Engineer: The target is 4-deoxy-L-threo-5-hexosulose-uronate ketol-isomerase from the TACK group.

Target sequence: MRGRLIRARETRNALERLFATGDFALYHVRARRGEKYSMEAAEYERIVFSTDGALIVNNELLRVRDMIYTPRDVGLDIQAEGDANIYVAEARGFARSNQFVKRFNDAPKIESGQDCYARTIVVMISEDDPVDRFLAGYTESIGASWTSYPPHRHDGKPEAYIFYGMNPGFGVQLLMDEEGEEAHVVRDGDVVLIERGYHPNVGTSLNGIKFAWIIAAPHGARDLSVEIHPLFRSVPVKMSHLKIKETS

Starting nanobody, numbered sequentially along the chain: QVQLVETGGGLVQPGGSLRLSCTASGFTFSNSAMNWVRQAPGKGLEWLSRINWHGDVIKYADSVKGRFTISRDNAKNTLYLQMNSLQPDDTAVYFCARGIFPPDTGELVQLSWGQGTQVTVSS

The predicted pose of the binder on its target:
Amino acid sequence: MRGRLIRARETRNALERLFATGDFALYHVRARRGEKYSMEAAEYERIVFSTDGALIVNNELLRVRDMIYTPRDVGLDIQAEGDANIYVAEARGFARSNQFVKRFNDAPKIESGQDCYARTIVVMISEDDPVDRFLAGYTESIGASWTSYPPHRHDGKPEAYIFYGMNPGFGVQLLMDEEGEEAHVVRDGDVVLIERGYHPNVGTSLNGIKFAWIIAAPHGARDLSVEIHPLFRSVPVKMSHLKIKETS
Amino acid sequence: QVQLVETGGGLVQPGGSLRLSCTASGFTFSNSAMNWVRQAPGKGLEWLSRINWHGDVIKYADSVKGRFTISRDNAKNTLYLQMNSLQPDDTAVYFCARGIFPPDTGELVQLSWGQGTQVTVSS
């Protein structure tokens, strides 16, 4: 299966599992200010973030789009400091490392693409972090631009796109392989699970397209390498080297 | 400030071997994936190999697979490249690099890199 769209949902009283594929799962709750949620320690590493309100997670303040990583055998205590869409990703962890926070404002920001496919890629959790499975960040277009472009694939590394910040606009998420093509209209709060094939997207002129991306890679394949669609290998892509603060 | 210092380059005959070293300071070396990259005369940068923070996930470019071996010693903040069966087209300046792959093209974005060490393969 190429993937699937999970429509945005109303707030519930508990973290709701939006999907599970193998040992990779994503949870969500729409929380009111002051509400608390927890998850017990288990053999999972986890990422927690919010797209619109601040959180306290394990005594750490997270502003909007900050991410906290917890290694296996560390539980979660989450409090909404404002009304918030809370997301928790989890996948089986192997090594024991330390909890850490990545601040959105401190993360490497890469200006990528050009013309009608210019976008900013914010790399939150990367190969430059002591993490077993996860790679994560944000991509934001400027205007009506393509992202995840040139079309690329990384089969065997399931990925979630979590859309935000487009209202009143919307985007189109493609899922494409040798057997067919799908197109999904995406709006704020929608999630697309990507399991196979090329997955470019495009936003409208109102607010472009913006999403968090989370990859739960197999242990031996934790990198952001991709296979570019053969017809698009000659598409030029400019990149800037953004100034990056030391994290240690 | 981040510093990466490559050593071990030099002149070698075809079929020979060299071992490059890269000593790191100014960041937590043991948290970072590390890379080797080279630039041949008149050519662009070519990514050669990557090793993850733990040392247990390693990747090579096809051009060097089977001939080059990347390794690291986190206690010494040092990255290594063992180069065997060297040929004249391996002549280049070799750089160690701390970097990331953005999710759209698979090209390495260099966060930090050294000044490089010259490797010359000729008879």
């Amino acid at each position: 299966m190429r993937g699937r769209l999970i429509r945005a949902r109303e707030t519930r009283n508990a973290l709701e599992r939006l999907f599970a594929t193998g040992d990779f799962a994503l949870y969500h709750v729409r929380a009111r200010r002051g509400e608390k949620y927890s998850m017990e320690a288990a053999e999972y590493e986890r990422i927690v973030f919010s797209t619109d309100g601040a959180l306290i997670v394990n005594n750490e303040l997270l502003r909007v789009r900050d991410m906290i990583y917890t290694p296996r055998d560390v539980g979660l205590d989450i409090q909404a400091e404002g009304d918030a869409n809370i997301y928790v990703a989890e996948a089986r962890g192997f090594a024991r490392s330390n909890q850490f926070v990545k601040r959105f404002n401190d993360a490497p920001k890469i200006e990528s693409g050009q013309d009608c496919y210019a976008r900013t890629i914010v790399v939150m959790i990367s190969e430059d972090d002591p993490v077993d499975r996860f790679l994560a960040g944000y991509t934001e277009s400027i205007g009506a631009s393509w992202t995840s472009y040139p079309p690329h694939r990384h089969d065997g590394k399931p990925e979630a796109y979590i859309f935000y910040g487009m209202n009143p606009g919307f985007g189109v998420q493609l899922l494409m392989d040798e057997e067919g093509e799908e197109a999904h209209v995406v709006r704020d709060g929608d999630v697309v699970l990507i399991e196979r094939g090329y997955h470019p997207n495009v936003g409208t002129s109102l607010n472009g397209i913006k999403f968090a991306w989370i990859i739960a890679a197999p242990h031996g394949a934790r990198d952001l390498s991709v296979e570019i669609h053969p017809l698009f290998r000659s598409v030029p892509v400019k990149m800037s080297h953004l100034k990056i603060k030391e994290t240690s | 400030q981040v510093q990466l210092v490559e050593t071990g380059g030099g002149l070698v005959q075809p079929g020979g071997s060299l071992r490059l070293s890269c000593t790191a300071s100014g960041f937590t070396f043991s948290n970072s994936a590390m890379n080797w990259v080279r630039q041949a005369p008149g050519k662009g940068l070519e990514w050669l190999s990557r090793i993850n923070w733990h040392g247990d996930v390693i990747k090579y470019a096809d051009s060097v697979k089977g001939r080059f071996t990347i390794s690291r010693d986190n206690a010494k903040n040092t990255l290594y490249l063992q180069m065997n069966s060297l040929q004249p087209d391996d002549t280049a300046v070799y750089f160690c690099a701390r970097g990331i792959f953005p999710p759209d093209t698979g090209e390495l974005v260099q966060l930090s890199w050294g000044q490089g060490t010259q490797v010359t393969v000729s008879s």

Analyst: Every structure and binding effect discussed here is computed, not measured.

Engineer: In the binder's CDR3, P103 rests against target I121, W213 and L224, and its backbone hydrogen-bonds to H152. What does P103→S do?

Analyst: The mutant is predicted to bind more weakly, so the starting design remains the baseline. No reliable pose emerges, but serine probably lacks both the ring that fills this hydrophobic spot and the stiffness that shapes the loop.

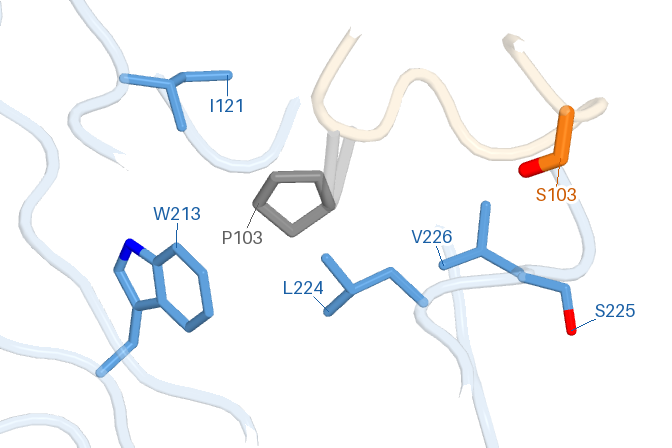
P103→S overlaid on the baseline pose near target I121, W213 and L224, with the old side chain gray, the new one orange and target residues blue. The close-ups each come from a single predicted structure, whose polar contacts are dashed; the text goes by what most predictions agree on, which may be fewer bonds.

Engineer: D56, in CDR2, hydrogen-bonds to target H219. What about D56→L?

Analyst: Predicted binding is weaker, and the binder's placement is uncertain. Leucine's side chain cannot hydrogen-bond, which may be the cost.

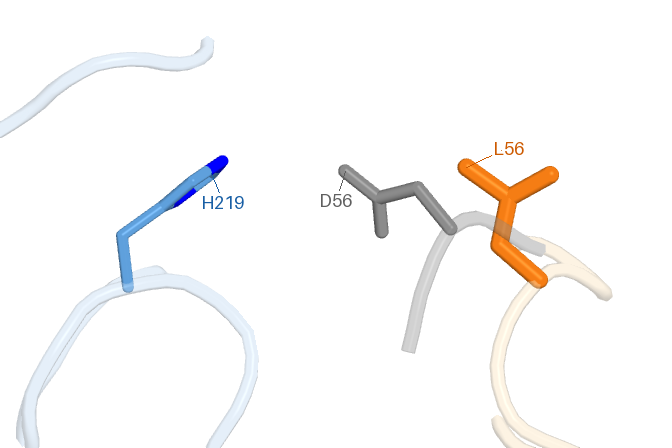
D56→L beside target H219.

Engineer: Binder R50 only grazes target E127. How does R50→K fare?

Analyst: It is predicted to bind more tightly and becomes the baseline. Lysine brushes target E127 and D223, while binder T105 loses its packing on target M239. A slimmer positive side chain may suit this acidic patch, though such faint contacts explain little.

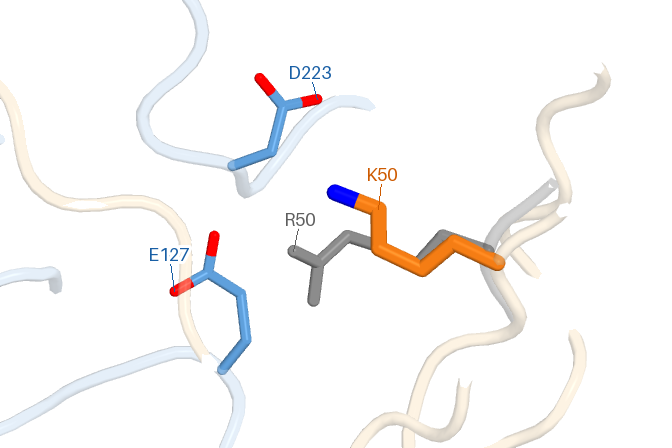
R50→K with target E127 and D223.

Engineer: And V109→K, where the binder's valine sits against target I110 and H241?

Analyst: That mutant is predicted to bind far more weakly. It has no dependable pose; a likely problem is burying a long, charged side chain where a compact hydrophobic one fits.

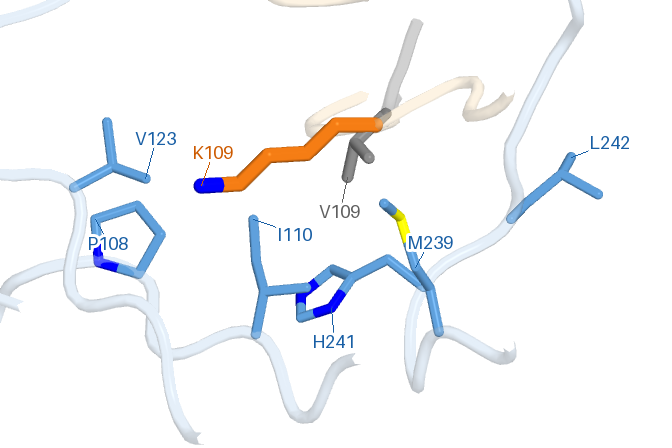
V109→K overlaid on the baseline pose, near target I110, M239 and H241.

Engineer: Binder R98 lies against target D128 and forms a salt bridge with it. What happens with R98→G?

Analyst: Much weaker binding is predicted, with no trustworthy structure. Glycine removes the charge pairing and may also loosen the base of CDR3.

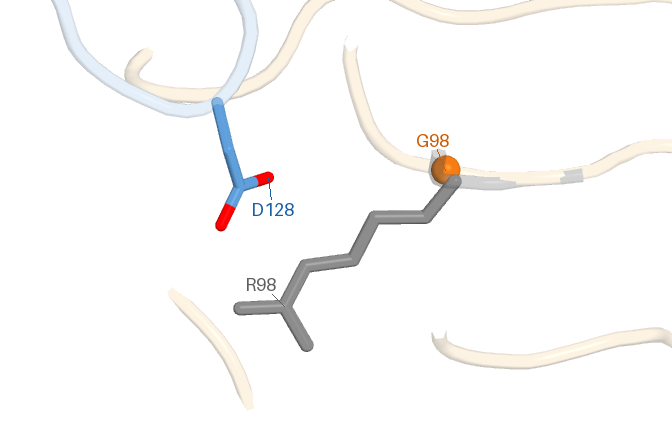
R98→G overlaid on the baseline pose beside target D128.

Engineer: Binder T105 leans on target V237. Does T105→S matter?

Analyst: It is predicted to bind about as tightly, and the baseline keeps threonine. Serine only skims target L224, V226 and M239, suggesting that threonine's methyl group contributes little.

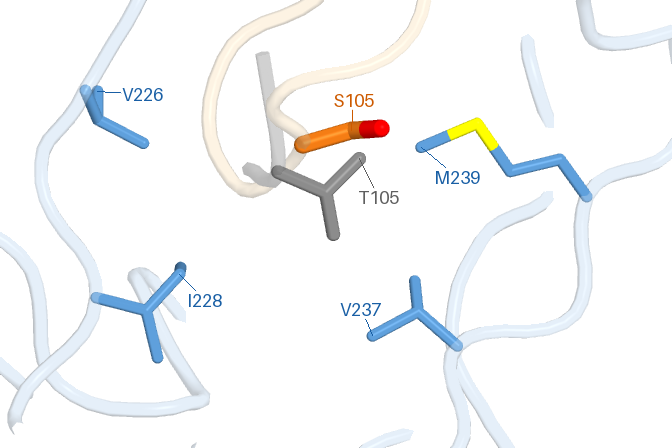
T105→S near target V226, V237 and M239.

Engineer: What about T105→I at that same contact with target V237?

Analyst: Predicted binding is again essentially unchanged, so threonine stays. Isoleucine packs against target V237 and M239. Binder D104 gains packing on target S148 and H152 but loses its hydrogen bond to S112, and binder P102 leaves target M239. The gains and losses may cancel.

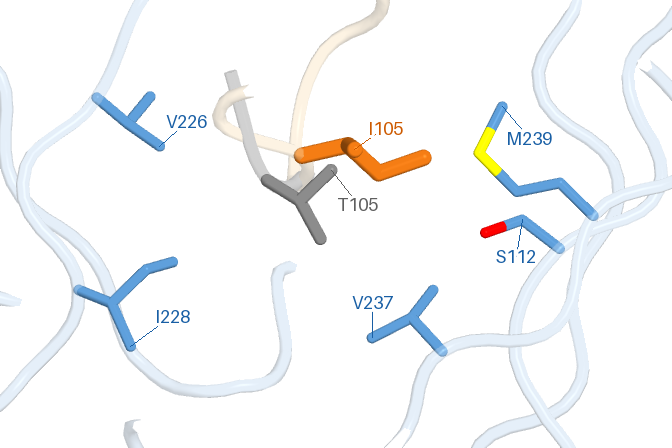
T105→I near target S112, V237 and M239.

Engineer: In the baseline carrying K50, binder D56 hardly reaches target H219. What does D56→L do here?

Analyst: It is predicted to bind more weakly here too. Leucine finds no lasting contact with the target. Since aspartate's contact is already marginal, a lost hydrogen bond seems an incomplete explanation; the position may simply prefer a polar residue.

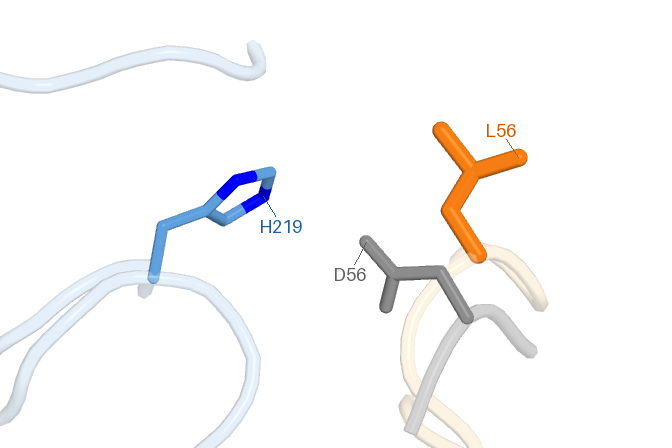
D56→L with target H219.

Engineer: W53, in CDR2, covers target A95 and P130 and hydrogen-bonds to the backbone of V131. How about W53→N?

Analyst: The prediction is far weaker binding, without a settled pose. Asparagine can donate a hydrogen bond, but presumably cannot replace the reach and broad surface of the indole ring.

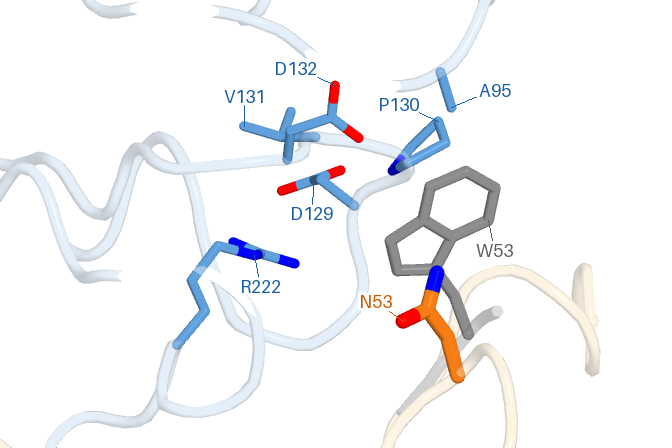
W53→N overlaid on the baseline pose, near target A95, P130 and V131.

Engineer: Suppose that same tryptophan takes the replacement W53→L, alongside D104→E. Binder D104 forms a salt bridge with target R119, touches I121, and hydrogen-bonds to S112 and, through its backbone, H152.

Analyst: The pair is predicted to bind far more weakly. No reliable pose is available. Leucine may cover too little surface, or glutamate may overshoot aspartate's partners, but the two effects cannot be separated.

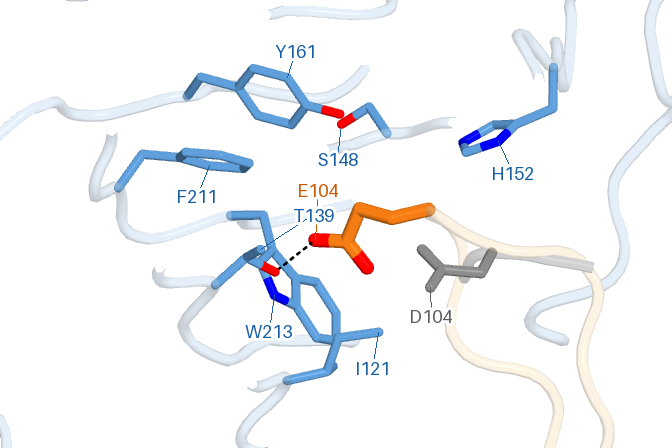
D104→E near target I121, H152 and W213.

Engineer: In CDR1, N31 touches target P130 and shares a backbone hydrogen bond with D129. What follows from N31→R?

Analyst: Weaker binding is predicted. Arginine keeps the contact with target P130 but not the backbone bond, and binder S32 and A33 lose their hydrogen bonds to target D128 and E127. Binder K50 gains a salt bridge to target E127, and binder I100 meets target P108, but these apparently do not offset the disturbance to CDR1.

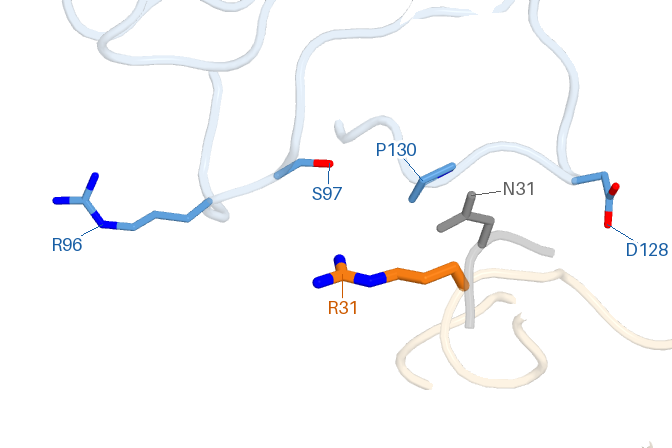
N31→R near target R96, D128 and P130.

Engineer: What about P103→E with D104→E? The proline sits against target I121, W213 and L224, and the aspartate engages target S112 and R119.

Analyst: This mutant is predicted to bind much more weakly, and its pose is unresolved. Putting a charge in the proline's hydrophobic site is a plausible cause, although either replacement could contribute.

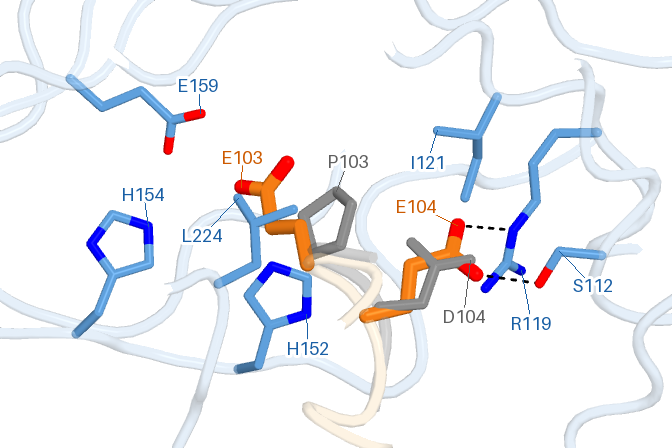
P103→E and D104→E among target S112, R119, I121 and L224.

Engineer: Binder Q110 packs against target I244 and pairs backbone to backbone with L242. And Q110→A?

Analyst: Tighter binding is predicted, so A110 joins K50 in the baseline. The backbone bond survives, the packing on target I244 goes, and binder F101 gains contact with target E127. The backbone seems to be what matters here, and alanine may hold it with less side chain to accommodate.

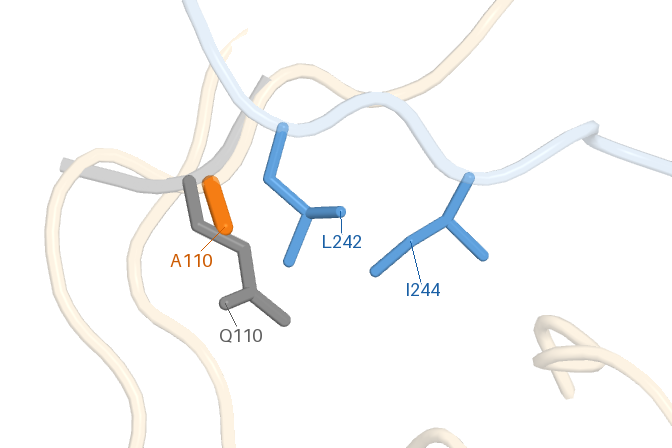
Q110→A beside target L242 and I244.

Engineer: How does R98→K with T105→S compare? The arginine pairs with target D128, and the threonine touches target V237.

Analyst: It is predicted to bind more weakly. Lysine keeps the salt bridge, and serine just brushes target M239. Binder L111 loses contact with target D128, while binder P103 gains packing on target L224. T105→S alone is about neutral on the earlier baseline, so suspicion falls on lysine: charge alone may not replace arginine's shape.

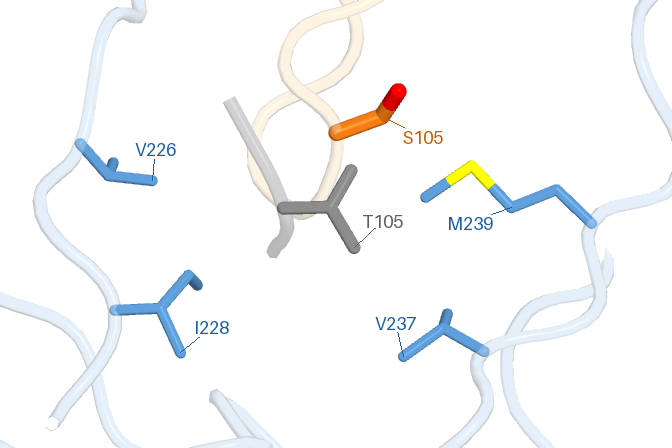
T105→S with target I228, V237 and M239.

Engineer: Binder L108 packs against target I244 and shares a backbone bond with it, while binder A110 bonds to the backbone of target L242. What do L108→V and A110→V do together?

Analyst: Predicted binding weakens. Both backbone bonds persist, but V108 lacks leucine's packing, while V110 now presses on target L242 and I244. Elsewhere, binder W47, K50 and F101 gain contacts, and binder P102 loses target I110. The added contacts bring no net benefit, and neither valine can be singled out.

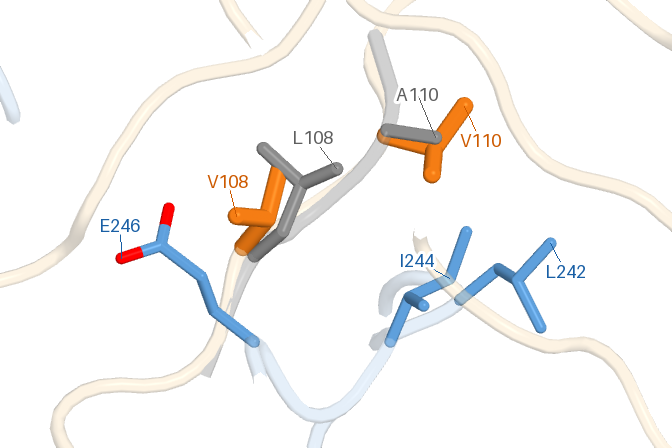
L108→V and A110→V near target L242, I244 and E246.

Engineer: In CDR2, H54 lightly touches target A95, and V57 rests on target G220. What about H54→N with V57→S?

Analyst: The mutant is predicted to bind far more tightly and becomes the baseline. N54 still only grazes target A95, while S57 keeps its packing and adds a hydrogen bond to the backbone of target G220. Binder K50 trades a salt bridge with target D223 for a bond to the backbone of R222, and binder K59 bonds to target S225. Against that, binder D56 sits near the like charge of target D132, and binder P102 loses target M239. The new hydrogen bonds plausibly explain the gain, but the credit belongs to the pair.

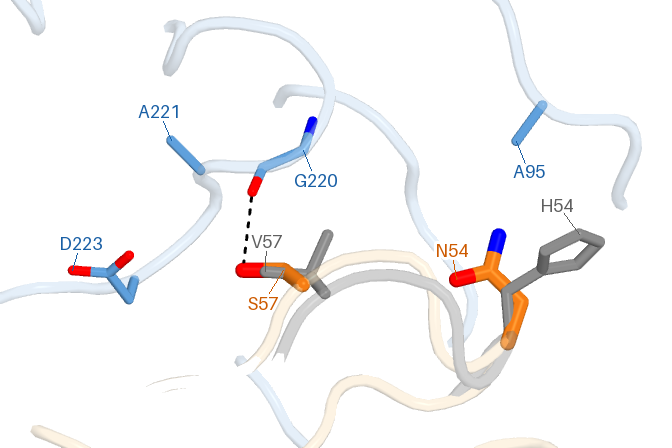
H54→N and V57→S near target A95, G220 and D223.

Engineer: Binder G106 has only glancing contact with target L224, V226 and E246. What does G106→V do?

Analyst: It is predicted to bind more weakly. Valine packs against target V226, but binder V37 loses contact with target I244, and binder W47 and D104 lose hydrogen bonds to target K245 and S112. Glycine probably permits a loop shape that a branched side chain disturbs.

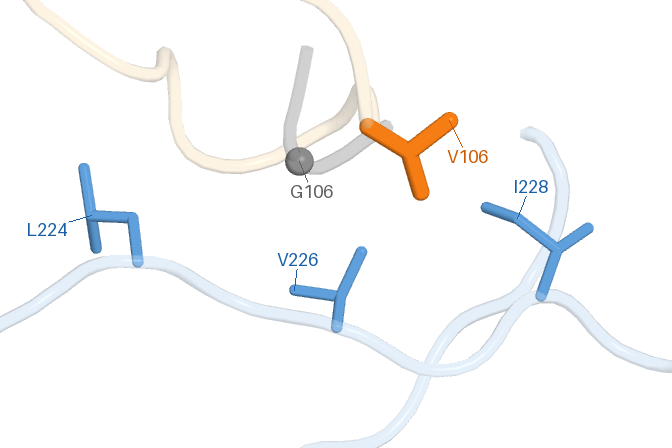
G106→V beside target L224, V226 and I228.

Engineer: Which design ranks highest overall?

Analyst: The one carrying R50→K, H54→N, V57→S and Q110→A, which is predicted to bind far more tightly than the start.

Its sequence: QVQLVETGGGLVQPGGSLRLSCTASGFTFSNSAMNWVRQAPGKGLEWLSKINWNGDSIKYADSVKGRFTISRDNAKNTLYLQMNSLQPDDTAVYFCARGIFPPDTGELVALSWGQGTQVTVSS

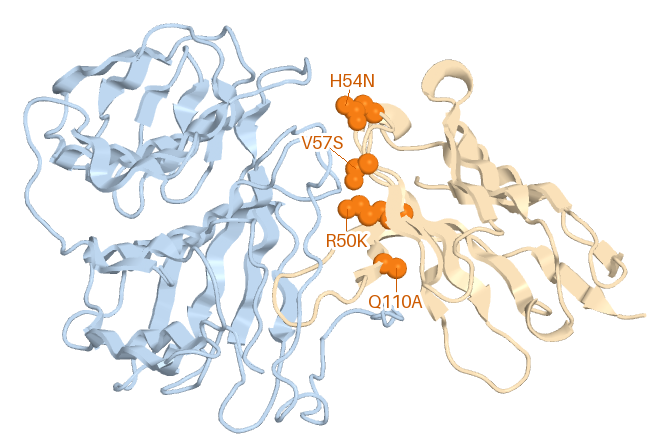
The final complex, with the target pale blue, the binder pale orange and side chains that differ from the start as orange spheres.

Engineer: What does this target want from a binder?

Analyst: The predictions favor hydrophobic anchors on the binder: W53 against target A95 and P130, P103 against target I121, W213 and L224, and V109 against target I110 and H241. They favor arginine at binder position 98 for target D128. Binder D104 pairs with target R119, though its replacement appears only in double mutants.

They also favor preserving backbone bonds, from CDR1 to target E127 and D129, and from binder L108 and a small A110 to target I244 and L242. In CDR2 they prefer K50 and the N54 and S57 pair, with hydrogen bonds to the target loop around G220. Binder position 105 tolerates serine or isoleucine.

On the binder, the predictions argue against lysine at 109, serine at 103, a smaller side chain at 53, leucine at 56, and added bulk at 31 or 106, where new contacts come at the expense of existing hydrogen bonds.